# An antibody Fv against a halobacterial luciferase domain-containing protein

The target is a luciferase domain-containing protein from Halobacteria.

Target sequence: MVTTNSTSATDRGWIVETVSEWPGVETGPHRFGATEFTIDGREIGHIHGGRTLDINFPKQMKERLIADERTGEHRFAGGGWTTYRIESLEDVDHALRLCRLSYLYALLTRRRRPTGSTILAELDLDAELDRLDLDPDLRAMFERMRR

Starting Fv, numbered sequentially along each chain: VH: QVQLVQSGAEVKKPGSSVKVSCKASGGFSRNYTIGWVRQAPGQGLEWVGSVVPFFGVTNYARKFQGRVTITADKSSNIAYMELTSLRFEDTAVYYCARALIPFAVPKKSSSREDSYVWGQGTTVTVSS VL: QSALTQPPSASGSPGQSVTISCTGTYNDIGGYALVSWYQQHAGKVPKLMIFENRYRPSGVPDRFSGSKSGNTASLTVSGLQAEDEADYYCSSQVNILGPWVFGGGTKLTVL

Structure prediction before any mutation:
């Protein structure tokens, strides 16, 4: 059994500091005191106080992730927005996976733009997708976008 | 290339404590954990605990909870594992090892495989 | 506590292939876990043979390969050579801080 200090990890902005290091990610203020993550004009998501993560996905992906209970409905926003609550270190691990998924999607939507093409050329996308444990439909969506 | 260089062998009496050091030649960053693994004579590998040096966050195997303290000093690039109330069965080779945390980006100047490095081991012998 | 299950021994003749299994739970193997494989000759430190489920460090011969399917990770050693005789350990890292979970080890004998 493992004992961890999950509150200290979330209070230190672990997610903000990790995601901000990903190539092409910019951080900035978001309403209600949140920190926003963007890449080439697309918002990946934003986080409130290190505990509430709002993450943007395409609608089909959002619907699958919610059906699989990997993330939750956003209380106010429609479209592809989801909300994930972070209460433990294990939740930090999962939150990073959700952010990575949104980030990879955003990169692929920018694959013909300088930012996206440059970053994608340096990624091992197959390894990235393997680590995200995607169902076959989600995996196929990414594979189709790689053209 | 990063190397993990550990302190020298120690002989200790039961009931005493040992503190093993592990220096990372490339330093610490937010992207890596330092784990401690031991191997008793003729036995397999056993995780003792870990720290993310940049954040100071630790985790210990339940077997060692209450007897182990793992720390890291970012200024000296040294991680420590202290084990107290030593018993004869604590006789083992103690390794530190480095691993990349999930979804972190490796440092620009290193390959992904350089994220997984072991120290040379420190033999701790508990005898009367 | 999660433990990874490995066969205690495996064997093969020179030139043959041997596969060593490492079975755990979804959380320890099947999901997001990053599996590593270590070779240990008697009296030596463990040597990393496979990292992140399937990749080889520089200097490890390509006859060593790793894979993961379901809750089982596998190390395959093809073209067995005498120097492959050693103990082999799988391990997994599930979360940022562990636990680092190890298999009990497999003694590989080259006949």
């Amino acid at each position: 059994m493992v004992t961890t200090n999950s509150t200290s990890a979330t209070d230190r902005g672990w997610i903000v500091e990790t995601v901000s290091e990903w190539p092409g990610v910019e951080t900035g203020p978001h309403r209600f005191g949140a920190t926003e993550f963007t890449i080439d004009g697309r918002e990946i998501g934003h986080i409130h106080g290190g505990r509430t993560l709002d993450i943007n996905f395409p609608k089909q992906m959002k619907e699958r992730l919610i059906a699989d209970e990997r993330t939750g409905e956003h209380r106010f926003a429609g479209g592809g927005w989801t909300t994930y609550r972070i209460e433990s270190l294990e939740d930090v691990d999962h939150a990073l996976r959700l952010c990575r998924l949104s980030y990879l999607y955003a990169l692929l939507t920018r694959r013909r733009r300088p930012t996206g093409s440059t970053i994608l050329a340096e990624l091992d996308l197959d390894a990235e997708l393997d680590r995200l444990d995607l169902d076959p439909d989600l995996r196929a969506m990414f594979e189709r976008m790689r053209r | 290339q990063v190397q993990l260089v550990q302190s020298g062998a120690e002989v200790k009496k039961p009931g005493s404590s040992v503190k093993v050091s592990c220096k990372a030649s490339g330093g610490f960053s937010r992207n890596y954990t330092i784990g401690w693994v031991r191997q008793a004579p003729g036995q397999g590998l056993e995780w003792v605990g870990s720290v993310v040096p940049f954040f100071g966050v630790t985790n210990y195997a339940r077997k060692f909870q209450g007897r182990v303290t793992i720390t890291a000093d970012k200024s000296s690039n040294i991680a420590y594992m202290e084990l107290t109330s030593l018993r004869f069965e604590d006789t083992a080779v103690y390794y530190c090892a480095r691993a990349l945390i999930p979804f972190a980006v490796p440092k620009k100047s290193s390959s992904r495989e350089d994220s997984y490095v072991w120290g040379q081991g420190t033999t701790v012998t508990v005898s009367s | 506590q999660s433990a990874l299950t490995q066969p205690p021994s495996a064997s093969g003749s020179p030139g043959q292939s041997v596969t060593i299994s490492c079975t755990g739970t979804y959380n320890d193997i099947g999901g997001y876990a990053l599996v590593s494989w270590y070779q240990q000759h008697a009296g030596k430190v463990p040597k990393l043979m496979i990292f992140e489920n399937r990749y080889r460090p520089s200097g490890v011969p390509d006859r060593f390969s790793g894979s993961k399917s379901g809750n089982t990770a596998s190390l395959t050693v093809s073209g067995l050579q005498a120097e492959d005789e050693a103990d082999y350990y799988c391990s997994s890292q599930v979360n940022i801080l562990g636990p680092w979970v190890f298999g009990g080890g497999t003694k590989l004998t080259v006949l």

All structures and binding effects here come from computation, not measurement.

## CDR-L3 and its heavy-chain partners

For light-chain I96N, the computed result is weaker binding. Ile96, in CDR-L3, lies against target Trp14 and Asp93 and hydrogen-bonds to Asp93 through its backbone. The mutant cannot be placed reliably, so its contacts are unknown, but a polar amide may be a poor replacement for branched hydrocarbon here.

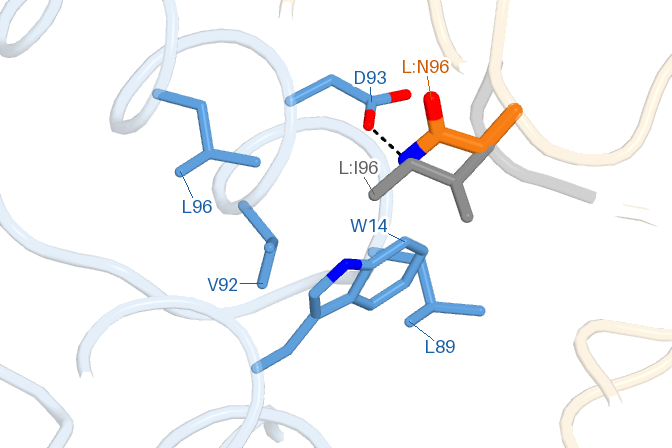
Light-chain I96N near target Trp14 and Asp93, with the old side chain gray, the new one orange and target residues blue. The close-ups each come from a single predicted structure, whose polar contacts are dashed; the text counts only contacts that most of the models share.

All told, the mutant combining heavy-chain N31I and R112Q with light-chain L97I is predicted to bind more weakly. In the incumbent, still the starting design, heavy-chain Asn31 grazes target Glu21, heavy-chain Arg112 sits near the like-charged target Arg131, and light-chain Leu97 rests on target Leu89. Removing a repulsion ought to help, but the new pose is uncertain and the substitutions cannot be judged separately.

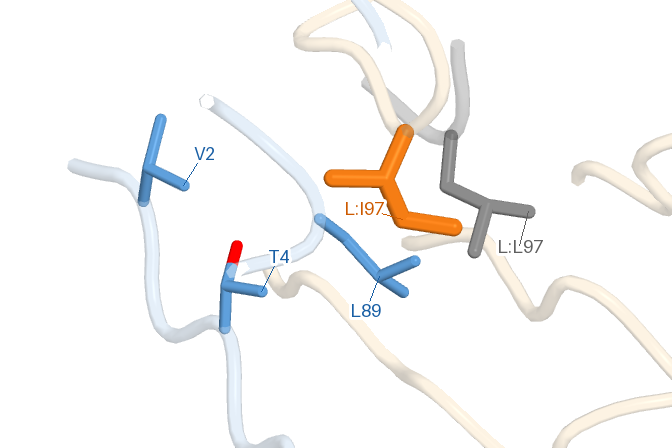
Light-chain L97I beside target Val2, Thr4 and Leu89.

Once heavy-chain V105P and light-chain I96N are introduced, the modelled interaction weakens. Val105, in CDR-H3, normally meets target Trp22, and proline could constrain that loop. No dependable pose emerges, however, and I96N is unfavorable alone, so the proline's effect is unresolved.

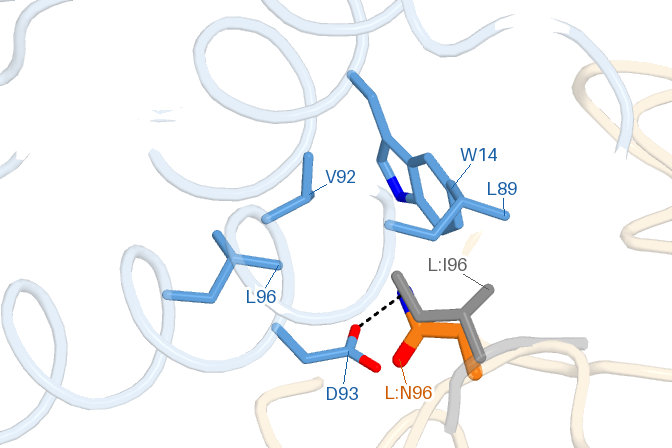
Light-chain I96N among target Trp14, Leu89, Asp93 and Leu96.

## CDR-H1 and the target's Glu17–Glu21 helix

Heavy-chain R30S gives tighter computed binding and becomes the incumbent. Arg30 forms salt bridges with target Glu17 and Glu21, whereas serine merely rests against Glu17. Heavy-chain Lys107 now pairs with Glu21, while heavy-chain Val105 gains contact with Glu21 and Phe55 with target Gly13. Across the interface, light-chain Arg54 loses its bridge to target Asp130, and light-chain Tyr55 leaves target Ala127. My reading is that the shorter side chain lets the heavy-chain loops settle more favorably.

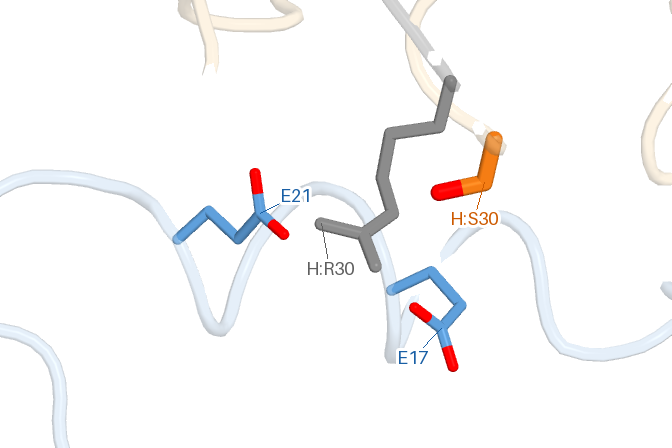
Heavy-chain R30S facing target Glu17 and Glu21.

The heavy-chain S30E and R112L mutant is predicted to bind far more weakly. Its placement is unclear, but glutamate at position 30 would bring negative charge up to target Glu17 and Glu21. That repulsion is a plausible cause, although replacing Arg112 near target Arg131 may also contribute.

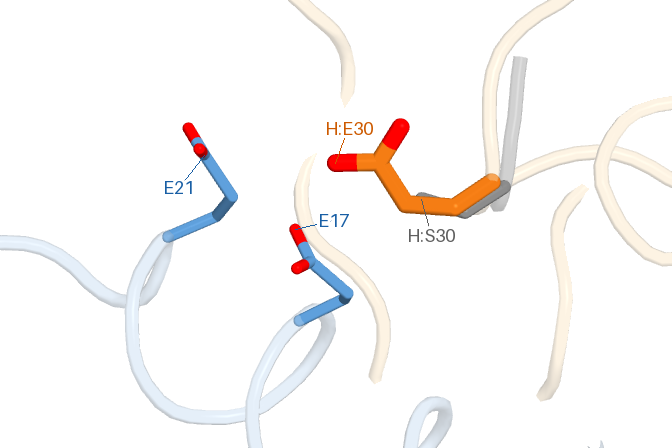
Heavy-chain S30E alongside target Glu17 and Glu21.

With heavy-chain N31K and V105I plus light-chain Y32L, the predicted interaction weakens. Lys31 turns the asparagine's hydrogen bond with target Glu21 into a salt bridge, and position 105 shifts from Glu21 to target Trp22. Light-chain Leu32 retains the tyrosine's contacts with target Arg97, Leu132 and Asp133 and adds Arg131. Heavy-chain Ser30 gains a hydrogen bond to target Glu17, but the Lys107–Glu21 and Phe55–Gly13 contacts disappear. The new salt bridge may therefore only replace an existing one.

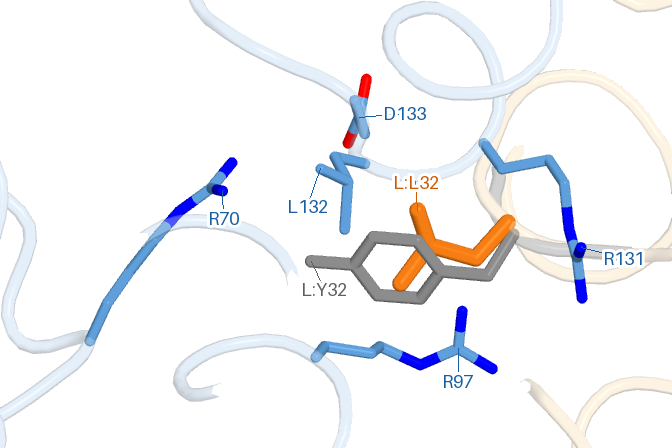
Light-chain Y32L among target Arg70, Arg97, Arg131, Leu132 and Asp133.

## Around target Trp14

For light-chain I96N on the R30S background, the calculation gives much weaker binding. Ile96 still touches target Trp14 and Asp93 in the incumbent, and the asparagine mutant again has no trustworthy pose. This supports a preference for a nonpolar side chain.

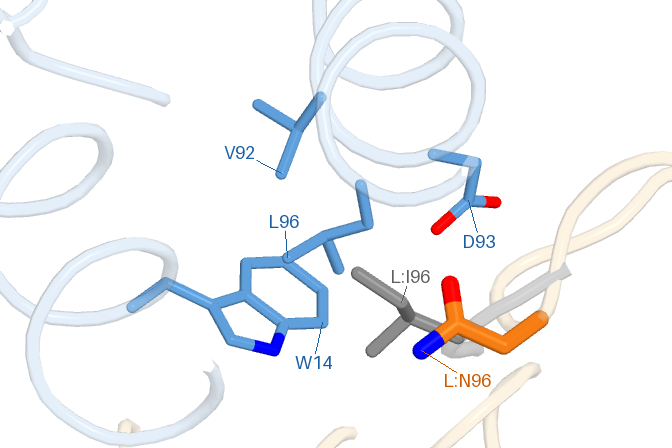
Light-chain I96N next to target Trp14, Val92, Asp93 and Leu96.

The heavy-chain F55L mutant is expected to bind far more weakly. Phe55, in CDR-H2, covers target Arg12, Gly13 and Trp14, where a loop meets a helix. The mutant's pose is unresolved, but since leucine is also hydrophobic, the size or flat face of the ring probably matters.

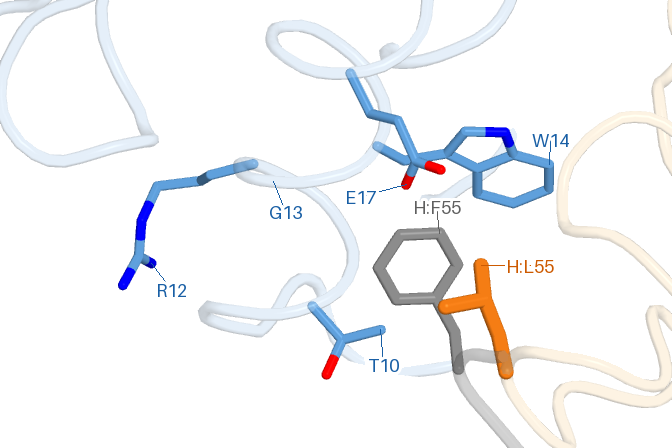
Heavy-chain F55L near target Arg12, Gly13 and Trp14.

## CDR-H3 and the surrounding light-chain contacts

Once heavy-chain F103L joins light-chain G31D and Y55A, the modelled interaction weakens sharply, leaving no reliable pose. Phe103 nestles among target Leu96, Arg97, Arg100, Arg131 and Leu132, with a backbone hydrogen bond to target Trp22. Leucine may fill that space poorly. However, light-chain Asp31 also puts negative charge near target Asp130 and Asp133, and Ala55 cannot make the tyrosine's hydrogen bond to target Asp124.

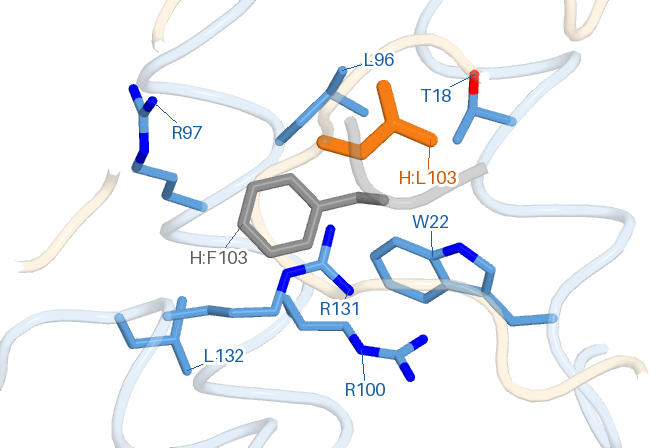
Heavy-chain F103L, laid onto the incumbent's pose, among target Trp22, Leu96, Arg97, Arg100, Arg131 and Leu132.

Heavy-chain R112Q with light-chain Y55L and N95E yields much weaker computed binding. Glutamine removes the charge near target Arg131, but leucine gives up the hydroxyl suited to target Asp124, and glutamate replaces an asparagine lying against the acidic target Asp93. Either light-chain substitution could be costly, and the uncertain pose cannot distinguish them.

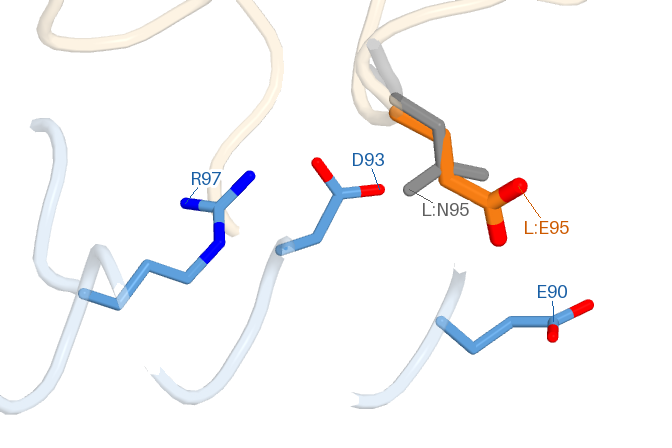
Light-chain N95E near target Glu90, Asp93 and Arg97.

Overall, the mutant carrying heavy-chain F103S and light-chain G30S and L97Y is predicted to bind more weakly, and its position is poorly defined. Light-chain Gly30 only brushes target Asp133, as Leu97 does target Val2 and Leu89. Losing the well-surrounded Phe103 ring is the likelier cause, though added bulk at either light-chain site could interfere.

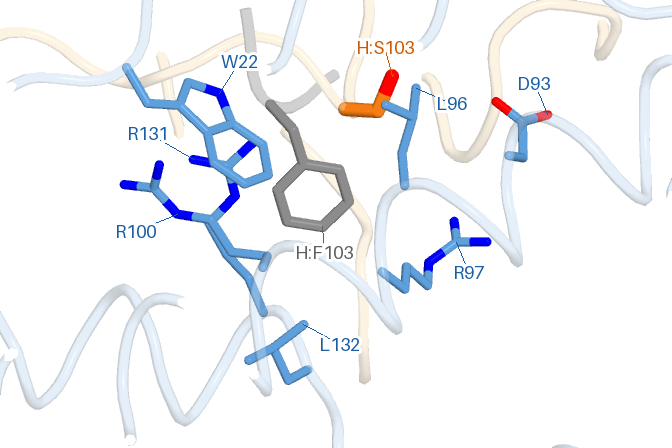
Heavy-chain F103S, superposed on the incumbent's pose, near target Trp22, Leu96, Arg97 and Arg131.

With heavy-chain N59D and F103S plus light-chain Y26W, the predicted interaction weakens greatly. Besides removing the Phe103 ring, this alters Asn59, which touches target Met1 and hydrogen-bonds to the backbone of target Val2, and Tyr26, which hydrogen-bonds to target Asp133. Aspartate lacks the amide donor and tryptophan the hydroxyl. With no credible pose, the loss cannot be apportioned.

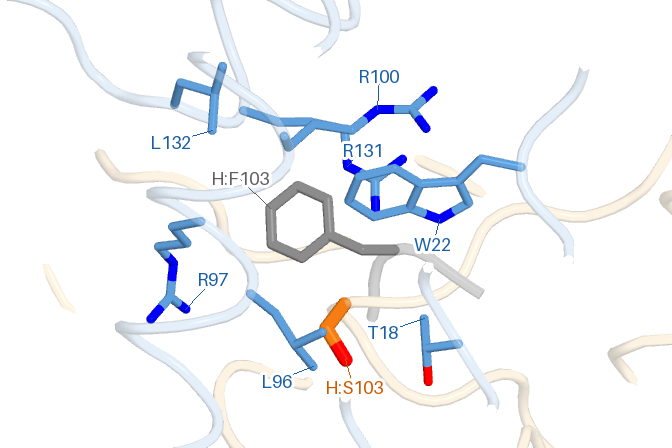
Heavy-chain F103S, overlaid on the incumbent's pose, with target Thr18, Trp22, Arg100 and Leu132.

For heavy-chain N31L and P102R with light-chain L34V, the computed binding is weaker. Leu31 touches target Glu21 without the asparagine's hydrogen bond. Arg102 replaces a proline skimming target Leu96 and Arg131, and brings positive charge close to target Arg97. The shorter light-chain Val34 loses hold of Arg131. Heavy-chain Val105 also leaves Glu21, and light-chain Arg54 leaves target Ala127. Repulsion and lost packing could both contribute.

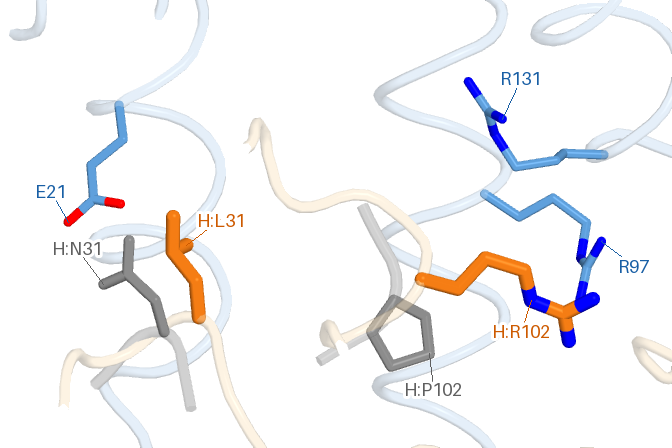
Heavy-chain P102R and N31L with target Glu21, Arg97 and Arg131.

## The heavy-chain loops and CDR-L3

Taken together, heavy-chain N31S, A104G and S109N are predicted to bind the target more strongly, and this mutant becomes the incumbent. Ser31 gives up the hydrogen bond to target Glu21, Gly104 grazes target Thr18 as alanine does, and position 109 makes no lasting contact either way. Heavy-chain Phe54 gains packing with target Glu17 and Phe103 with target Trp22, while Lys107 loses its salt bridge. The substituted residues' contacts do not explain the gain, which may come from better seating of those rings.

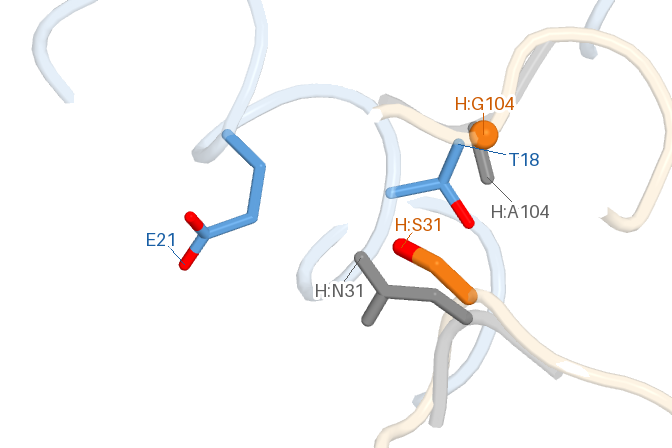
Heavy-chain N31S and A104G near target Thr18 and Glu21.

Once heavy-chain V52W and G56D are introduced, the modelled interaction strengthens, and both are carried forward. Trp52 meets target Trp14 as valine does, but offers a broader, aromatic surface. Gly56 lightly touches target Thr3, whereas Asp56 has no persistent partner. Light-chain Ile96 loses its contact with Trp14. Better coverage of Trp14 by the new indole is an attractive explanation, but neither substitution is tested alone.

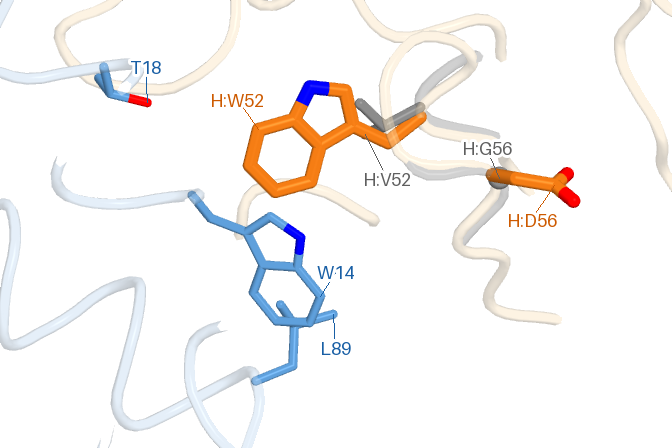
Heavy-chain V52W and G56D with target Trp14, Thr18 and Leu89.

Light-chain I96N on this background gives much weaker computed binding. Asparagine keeps the packing and backbone hydrogen bond with target Asp93 and adds another hydrogen bond to it. Light-chain Glu52 gains a salt bridge to target Arg131, while heavy-chain Phe103 loses its packing with target Trp22. Ile96 no longer touches target Trp14 in this incumbent, so that contact cannot be the whole reason for preferring isoleucine. It may help support the neighbouring loops, but the contacts do not settle this.

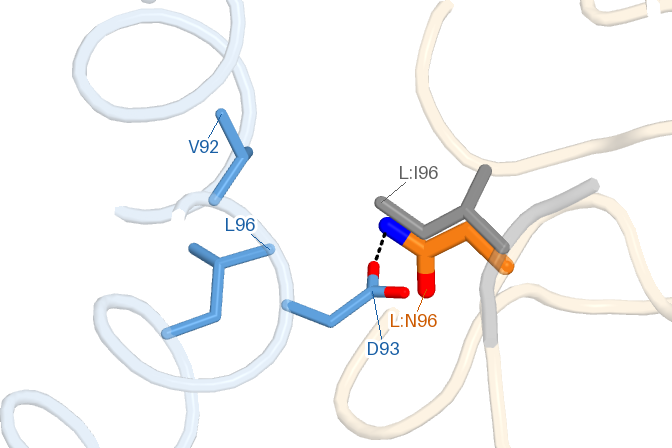
Light-chain I96N beside target Val92, Asp93 and Leu96.

## The whole interface

The best design carries heavy-chain R30S, N31S, V52W, G56D, A104G and S109N, with the light chain unchanged. It is predicted to bind far better than the starting Fv, and confidence in its modelled interface is moderate.

Final sequence: VH: QVQLVQSGAEVKKPGSSVKVSCKASGGFSSSYTIGWVRQAPGQGLEWVGSVWPFFDVTNYARKFQGRVTITADKSSNIAYMELTSLRFEDTAVYYCARALIPFGVPKKNSSREDSYVWGQGTTVTVSS VL: QSALTQPPSASGSPGQSVTISCTGTYNDIGGYALVSWYQQHAGKVPKLMIFENRYRPSGVPDRFSGSKSGNTASLTVSGLQAEDEADYYCSSQVNILGPWVFGGGTKLTVL

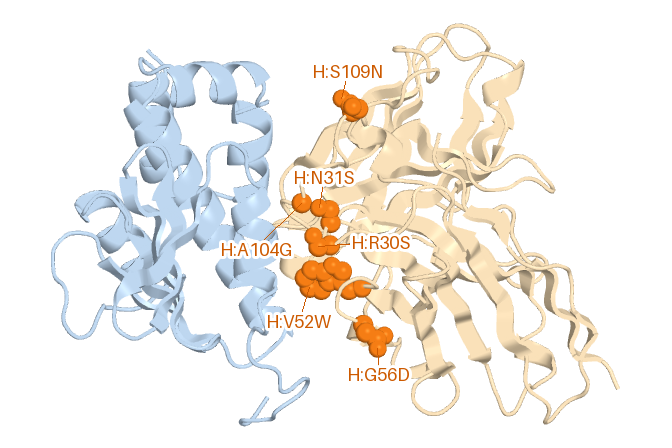
The final complex, with the target pale blue, the binder pale orange and side chains differing from the start as orange spheres.

The predictions favor aromatic side chains at two sites. Around target Trp14, heavy-chain Phe55 has direct support from a single substitution, and Trp52 belongs to a favorable pair. Heavy-chain Phe103 occupies the site formed by target Trp22, Leu96, Arg97, Arg100, Arg131 and Leu132. Every mutant shrinking it fares worse, though always alongside other substitutions. At light-chain position 96, isoleucine is consistently preferred to asparagine.

Facing target Glu17 and Glu21, the models favor small, neutral, polar residues. Heavy-chain Ser30 outperforms arginine, and both it and Ser31 hydrogen-bond to Glu21 in the final model. On the light chain, the best design retains Tyr26 and Tyr55 as hydrogen-bond partners for target Asp133 and Asp124, Arg54 against target Asp124 and Asp130, and Tyr32 and Leu34 for packing around target Arg131 to Asp133.

The combined mutants suggest avoiding acidic residues at heavy-chain 30 and light-chain 31 and 95, and arginine at heavy-chain 102. Charge alone is an incomplete guide, however: heavy-chain Arg112 remains near target Arg131 in the best design, and an added salt bridge or hydrogen bond does not ensure stronger predicted binding.